Client: The target is a DUF2501 domain-containing protein from Pseudomonas.

Target sequence: MSLKLSTLLLAASVSMCSVVQAAPAADMPDATTLKQIYDTSRSMSGLISYCVDQGVLKKDSLAEAKKMTDYVNNMPAKFDKSSGDAMEKNGRQGNIQGSDGKLVNISDAPQGLEAWCKGADEGLRQGLKSMQQ

Starting nanobody, numbered sequentially: EVQLVESGGGLVQPGGSLRLSCAASGFTFFDLGMSWVRQAPGKGLEWVATIEPMLGSTDYVDSVQGRFTISRDNAKKSLYLQMNSLRAEDTAVYYCARFDFFSVIKGGKLDKRGQGTLVTVSS

Here is the predicted structure of the unmutated complex.
């Protein structure tokens, strides 16, 4: 899986401001970018669950991950969500799909599993906090 | 707020090498990736390379494949682009960028790119 900046830059050139109001499709990232965001959120949710199962994170990280996926799933645009369940399932096994389509396990991460999981949890919580403001 | 500062550009002859650096401030671990993009004179932004945050997987635009290497040092919060076998067509302002997942979904606001660093490949 690879997220290209040029795609995201194009999609994000117009800011959407209102939480209560659906963003017009022209002001949202394009559908390809939204699918990548959604798939990433489902994969990361699964990976957080894996980190909890491995004893590296506490169970309250699961609630934080749910806040993330709920937000993305409820975004006011239509996009392809068909791969989300597979992405989350792979994440729950510790696997992430690389750009070549092959699965790689985060237990093999260069920084080590503990560092990977704690970094992901910290980033998740900081990101969610920024969304509440 | 995340800030990005590029450096390492300059004037180099064809076939030469440069190493670009990008220093990031703030936390970037839960990002969609860090990238180098470039803007040649009179052209739009072109994606050059991306490095994924988890296992360090890399991807490159075809025109630089095999010549450029993207890397990152999470402890120093730095992104690098080693550019070898430079060609005149590589002349551009190079920007590093971070796609913060939450900034994008919160309102489409990207993490910033820096001011850029100019690479000129000329004899």
């Amino acid at each position: 899986m690879s997220l290209k900046l040029s795609t995201l830059l194009l999609a994000a050139s117009v800011s959407m401001c209102s939480v209560v109001q659906a963003a017009p499709a022209a002001d949202m990232p394009d559908a390809t970018t939204l699918k990548q965001i959604y798939d990433t959120s489902r994969s990361m949710s699964g990976l957080i669950s894996y980190c909890v199962d491995q004893g590296v994170l506490k169970k309250d990280s699961l609630a934080e991950a749910k806040k993330m996926t709920d937000y993305v799933n409820n975004m006011p645009a239509k996009f392809d969500k068909s791969s989300g369940d597979a992405m989350e399932k792979n994440g729950r096994q510790g696997n992430i799909q690389g750009s070549d389509g092959k699965l790689v396990n985060i237990s093999d991460a260069p920084q080590g599993l503990e560092a990977w999981c704690k970094g992901a949890d910290e980033g998740l919580r900081q990101g969610l906090k920024s969304m509440q403001q | 707020e995340v800030q990005l500062v590029e450096s390492g550009g300059g004037l180099v002859q064809p076939g030469g090498s440069l190493r670009l650096s990008c220093a990031a401030s703030g936390f970037t671990f839960f990002d969609l990736g860090m990238s180098w993009v470039r803007q040649a004179p009179g052209k739009g932004l072109e994606w050059v390379a991306t490095i994924e945050p988890m296992l360090g997987s890399t991807d490159y635009v075809d025109s630089v494949q095999g010549r450029f290497t993207i890397s990152r040092d999470n402890a120093k919060k730095s992104l690098y682009l080693q550019m070898n076998s430079l060609r005149a067509e590589d002349t551009a302002v190079y920007y590093c960028a971070r796609f913060d997942f939450f900034s994008v979904i919160k309102g489409g606001k990207l993490d910033k790119r820096g001011q850029g660093t100019l690479v000129t490949v000329s004899s």

Consultant: Every structure and outcome here is inferred from computational prediction, and none is measured.

Client: The first candidate makes the binder changes F29→L, F30→W and D111→P. What happens?

Consultant: The start has no reliable pose, so the old contacts are unknown. The candidate ranks better and becomes the running best. In CDR1, L29 rests on target W116 and A120, while W30 lies against target M44, M68, G123 and L124 and hydrogen bonds to the backbone of A120. P111 makes no lasting contact. Tryptophan plausibly suits this greasy patch because it offers a broad ring plus an NH donor that phenylalanine lacks, though its effect is not isolated.

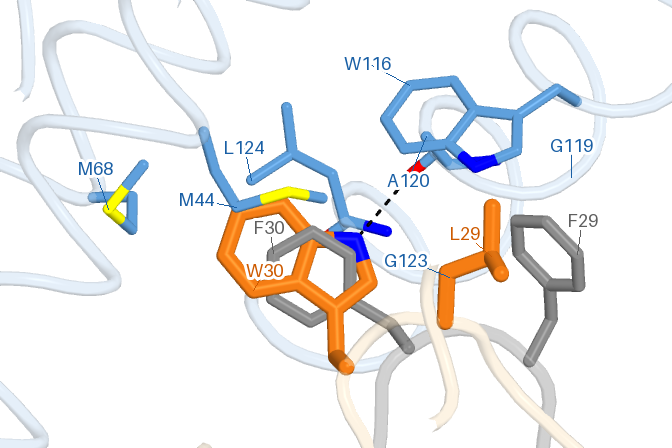
F30→W and F29→L, with old side chains gray, new ones orange, and target residues, including M44, W116 and A120, blue. Dashes in these pictures mark polar contacts in a single prediction; only those that persist from model to model count as bonds in the text.

Client: What about E52→D, F99→D and F102→Y?

Consultant: E52 has no steady partner. In CDR3, F99 touches target T33, and F102 sits on target L124, G127, L128 and M131. Predicted binding is greatly reduced, and no dependable pose remains. Burying a hydroxyl at 102 or replacing a ring with a charge at 99 could each be costly.

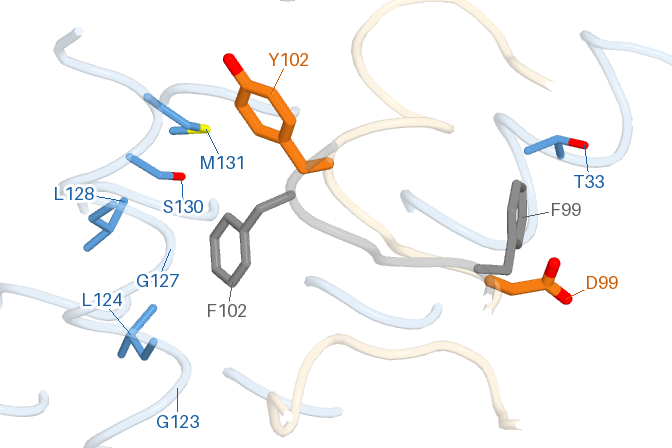
F102→Y and F99→D, overlaid on the earlier pose, near target T33, L124, L128 and M131.

Client: And L55→V, G56→D and K106→R?

Consultant: In CDR2, L55 touches target strand residues I96 and V104, while G56 has no stable contact. K106, in CDR3, lies on target M131 and hydrogen bonds to the backbone of S130. Predicted binding is essentially unchanged, so the running best stays. In a shifted pose, V55 keeps leucine's partners and adds target G98, D56 stays free, and R106 keeps only M131. Small gains and losses may cancel.

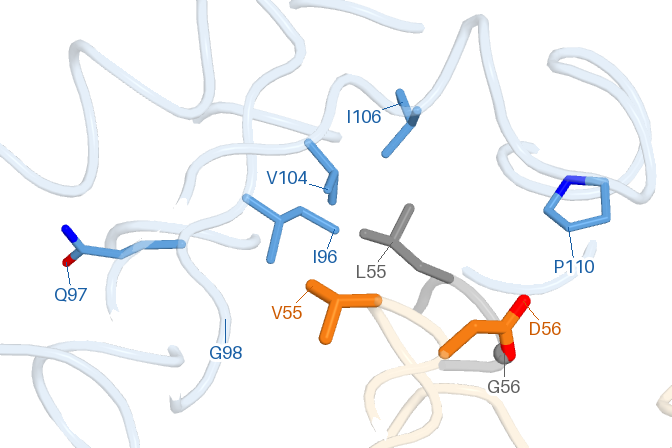
L55→V and G56→D beside target I96, G98 and V104.

Client: How does F102→I with I105→F fare?

Consultant: F102 covers the target helix from L124 to M131, and its CDR3 neighbor I105 meets target Y71, V72, M75 and M131. This candidate ranks far worse and cannot be placed reliably. Both new residues are hydrophobic, so shape probably matters: isoleucine lacks the flat ring, and phenylalanine may crowd position 105.

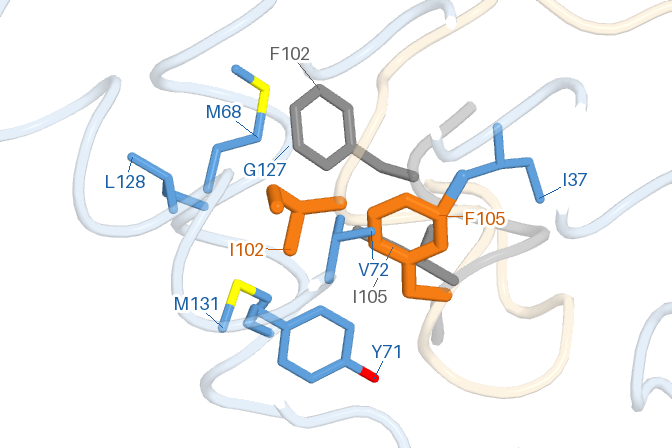
F102→I and I105→F among target Y71, V72, L128 and M131.

Client: Suppose the changes are M34→L, L55→V and S103→D.

Consultant: Only L55 steadily touches the target, at I96 and V104. The combination is predicted to be beneficial, and all three changes enter the running best. The pose moves, putting V55 against target I96 and G98, while L34 and D103 find no partner. The contacts do not explain the gain, particularly as L55→V also appears in a neutral candidate.

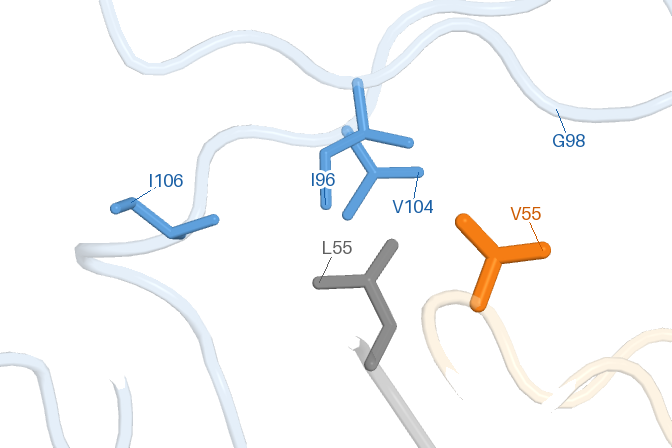
L55→V with target I96, G98 and V104.

Client: What comes of W30→F, V104→L and P111→Y?

Consultant: W30 occupies the patch around target M44 and bonds to A120. Binder V104 touches target I37, and P111 now touches target V20. This is expected to be a much weaker binder, with no trustworthy pose. Phenylalanine cannot supply tryptophan's side-chain hydrogen bond, a plausible cause, although extra bulk at 104 or 111 may contribute.

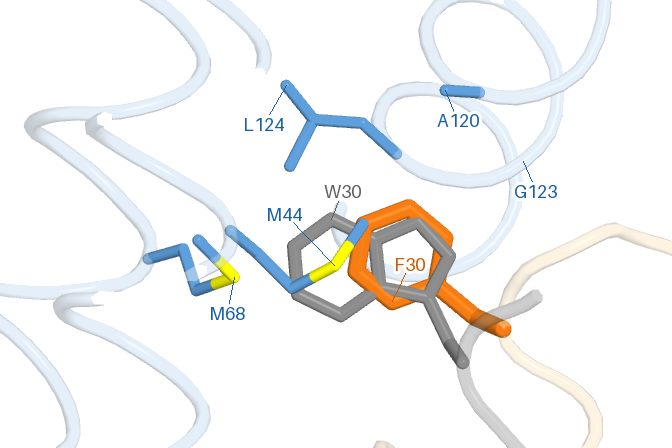
W30→F against target M44, M68, A120 and L124.

Client: How about G33→K and D59→Q?

Consultant: Neither G33 in CDR1 nor D59 in CDR2 has a consistent contact. The candidate ranks far better and becomes the running best. Q59 hydrogen bonds to target S99, while K33 only grazes target Q36. As the pose adjusts, the binder's G26 backbone bonds to target Q126, L29 reaches target G119, and E52 bonds to the backbone of target S99. Glutamine's longer, neutral side chain may reach that loop more easily, but either change could drive the repositioning.

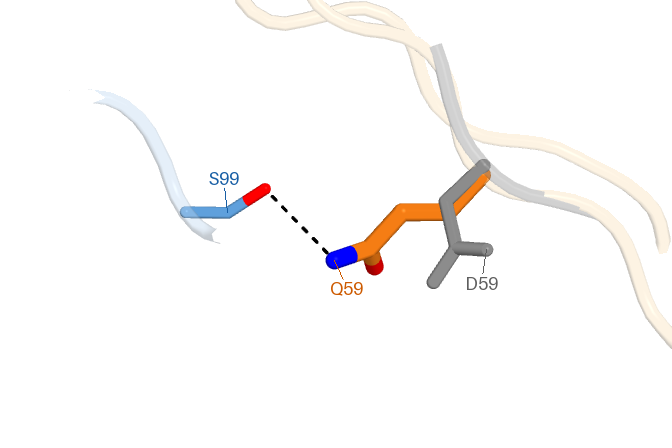
D59→Q near target S99, with the old binder overlaid on the new pose.

Client: What do T28→Y, L29→I and F99→D do?

Consultant: T28 sits on target G123, L29 on target W116, G119 and A120, and F99 on target T33. The candidate is predicted to bind worse. Y28 and D99 have no steady partners, and I29 loses G119. The shifted binder gains backbone hydrogen bonds to target Q36 and S99 but loses the bonds made by its own G26 and E52. Looser packing on the target helices is a likely cost.

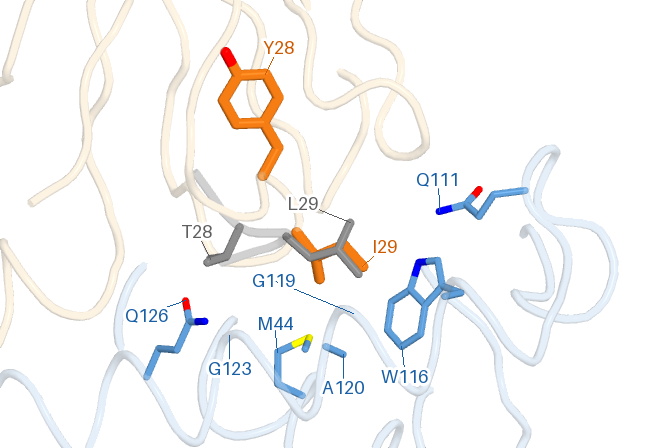
L29→I and T28→Y along target W116, G119, A120 and G123.

Client: And V55→Y with I105→T?

Consultant: V55 contacts target I96 and G98, and I105 contacts target V72, M75 and M131. The pair is predicted to be strongly deleterious, leaving the pose unresolved. Tyrosine may be too large beside the strand, and threonine brings a hydroxyl to a nonpolar patch.

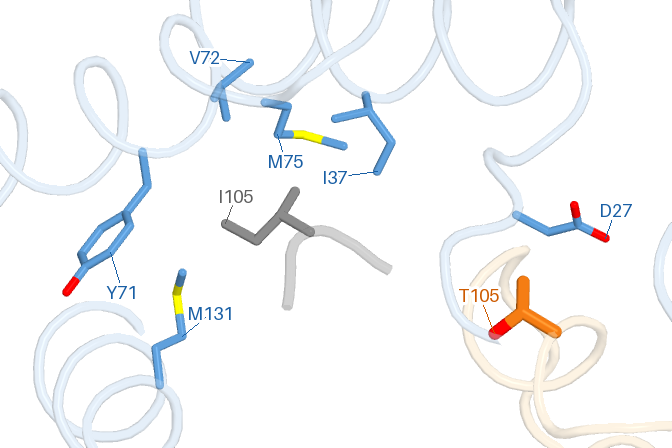
I105→T, overlaid on the earlier pose, near target V72, M75 and M131.

Client: What happens with L29→Y, K33→I and F102→T?

Consultant: L29 lies on target W116, G119 and A120, K33 brushes target Q36, and F102 spans target M68, L124, G127, L128 and M131. The candidate ranks far worse, and no clear pose emerges. Threonine probably cannot cover the surface that phenylalanine does, though the other changes may share the blame.

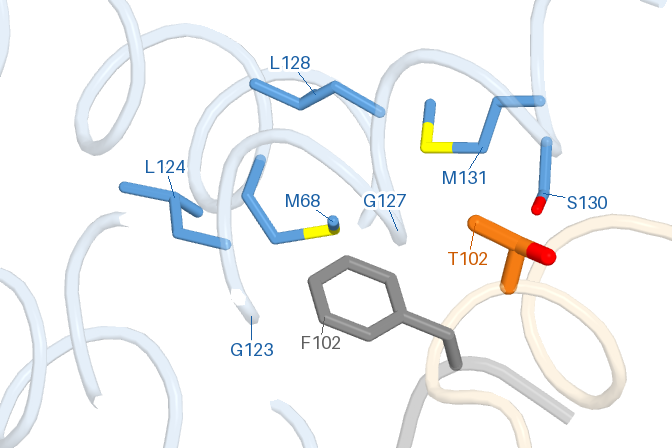
F102→T amid target M68, L124, L128 and M131.

Client: How do S35→G, F101→N and I105→D compare?

Consultant: S35 has no regular contact. F101, in CDR3, nestles among target I37, T40, S41 and M68, and I105 meets target V72, M75 and M131. Predicted binding is sharply reduced, without a credible pose. Asparagine and aspartate are costly to remove from water, so they likely suit these packed positions poorly.

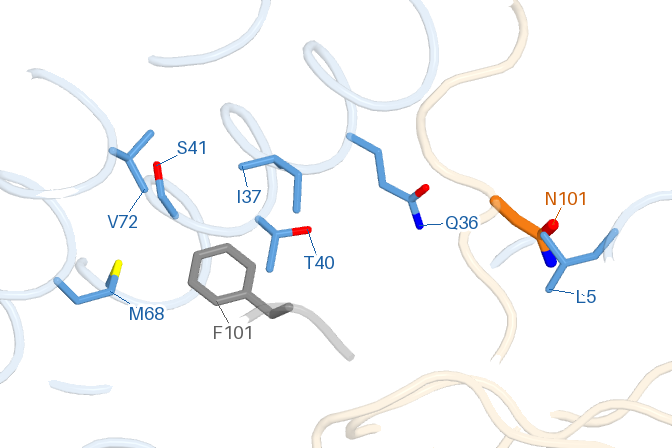
F101→N, overlaid on the earlier pose, with target I37, T40, S41 and M68.

Client: What if L32→D accompanies I105→T?

Consultant: L32, in CDR1, leans on target Q36 and T40, and I105 on target V72, M75 and M131. This candidate is predicted to bind far worse and has no settled placement. Both candidates carrying T105 fare alike, which casts suspicion on it, but losing leucine's packing at 32 could also matter.

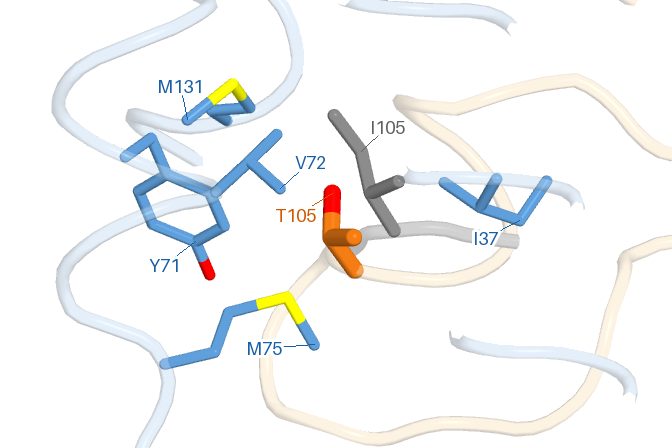
I105→T facing target Y71, V72, M75 and M131.

Client: And T28→S, W30→M and I105→K?

Consultant: T28 and W30 share target G123, with W30 also reaching M44, M68, A120 and L124. I105 sits by target V72, M75 and M131. A much weaker binder is expected, and its pose is uncertain. Methionine gives up the ring and its donor, while lysine would probably put a charge among hydrophobic side chains.

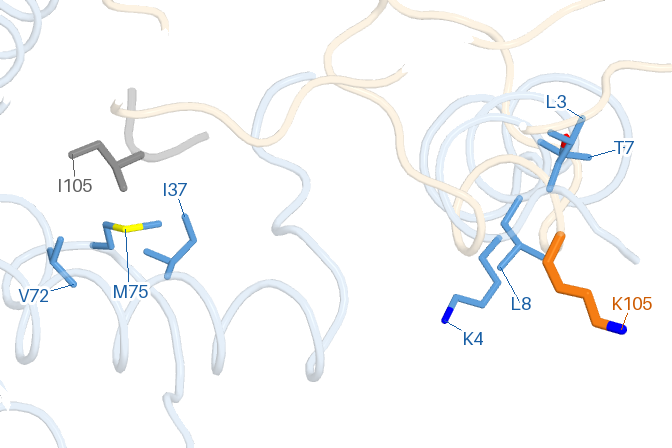
I105→K, overlaid on the earlier pose, near target I37, V72 and M75.

Client: What about L29→I and W30→I?

Consultant: L29 touches target W116, G119 and A120, while W30 covers target M44, M68, G123 and L124 and bonds to A120. The pair ranks far worse. In the shifted pose, I29 loses G119, and I30 keeps only M44 and G123. Binder G26 and M54 also lose their backbone hydrogen bonds. A small, branched side chain seems unable to stand in for tryptophan, although L29→I may contribute.

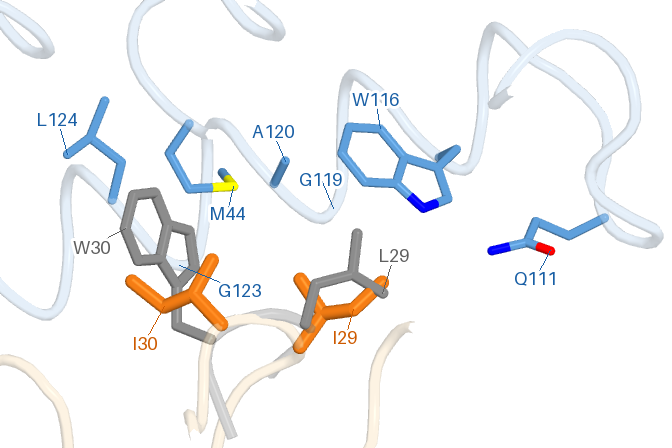
W30→I and L29→I beside target M44, W116, A120 and G123.

Client: How does L32→S with K106→Y turn out?

Consultant: L32 rests against target Q36 and T40, and K106 against target M131. These changes are predicted to be highly deleterious, with no reliable pose to inspect. Serine may be too short to pack on the helix, or rigid tyrosine may not fit where flexible lysine does.

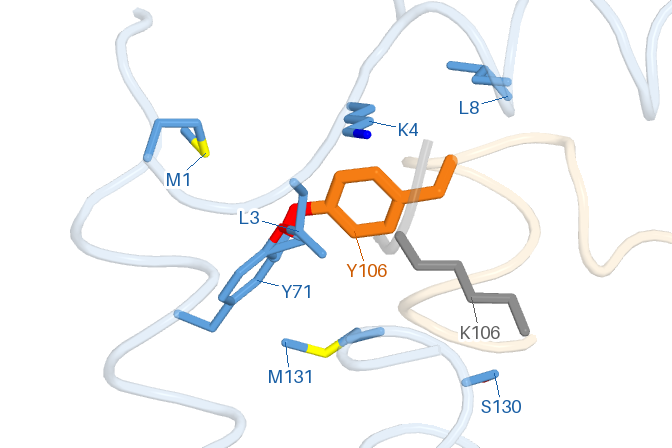
K106→Y near target Y71, S130 and M131.

Client: What follows from K33→E, V104→L and K106→R?

Consultant: K33 skims target Q36, binder V104 touches target I37, and K106 touches target M131. Predicted binding is reduced. E33 bonds to the backbone of target L5, L104 adds target T33, and R106 keeps M131. However, the pose moves, L32 leaves target Q36 and T40, and G26 loses its bond to target Q126. The new contacts apparently fail to repay those losses.

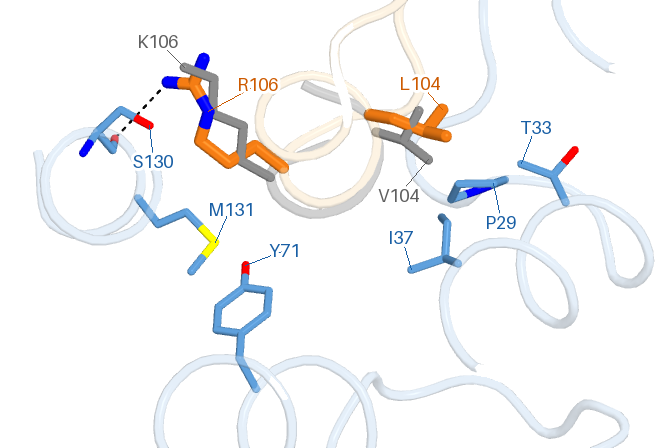
V104→L and K106→R with target T33, I37 and M131.

Client: And M54→V, Q59→S and L110→A?

Consultant: M54, in CDR2, lies across target T40, M44 and I96, and its backbone bonds to target W116. Q59 bonds to target S99, while L110 has no persistent partner. The candidate ranks worse. V54 only brushes I96, and S59 and A110 make no steady contact. The binder shifts, gaining contact with target T33 and I37 while G26 and T28 lose theirs. The shorter side chains at 54 and 59 probably lack the necessary reach.

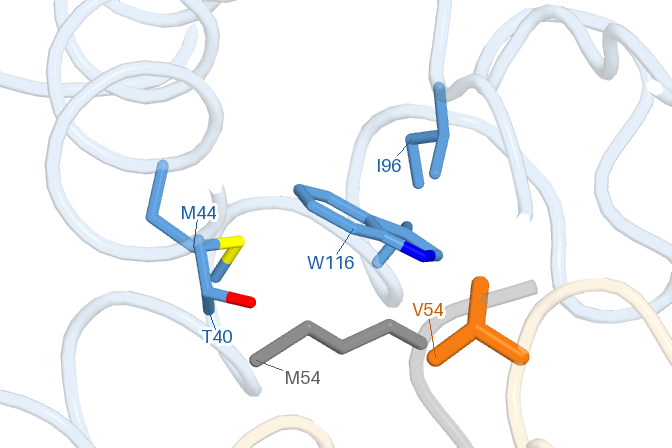
M54→V among target T40, M44, I96 and W116.

Client: Which design is best overall?

Consultant: It is the one carrying F29→L, F30→W, G33→K, M34→L, L55→V, D59→Q, S103→D and D111→P. It ranks far better than the start, with moderate confidence in its predicted interface.

Final sequence: EVQLVESGGGLVQPGGSLRLSCAASGFTLWDLKLSWVRQAPGKGLEWVATIEPMVGSTQYVDSVQGRFTISRDNAKKSLYLQMNSLRAEDTAVYYCARFDFFDVIKGGKLPKRGQGTLVTVSS

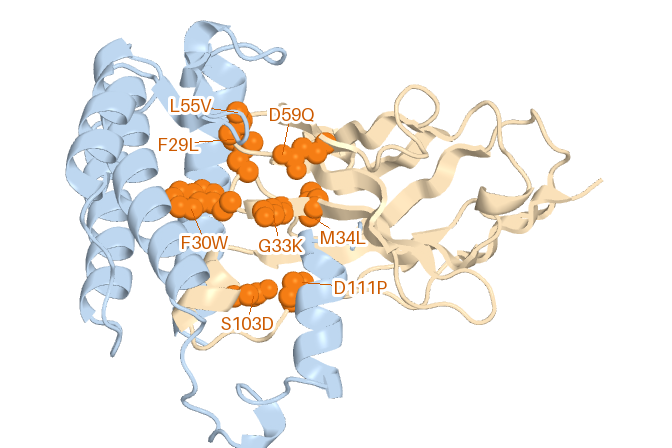
The final complex, with the target pale blue, the binder pale orange, and side chains that differ from the start as orange spheres.

Client: What does this target want from a binder?

Consultant: The predictions favor well-fitted hydrophobic side chains against its helices, although grouped changes leave each position's share uncertain. In CDR1, that means tryptophan at 30, packing by target M44 and M68 and bonding to A120, flanked by leucines at 29 and 32. In CDR3, it means phenylalanines at 101 and 102, against target I37 and L128 respectively, and isoleucine at 105 against target V72, M75 and M131.

Around that core, they favor a long, flexible methionine at 54, an aliphatic residue at 55 beside target I96, and hydrogen bonds from binder E52 and Q59 to target S99. They disfavor combinations that shrink W30, reshape F102 or I105, or put polar or charged groups at binder positions 32, 99, 101, 102 or 105.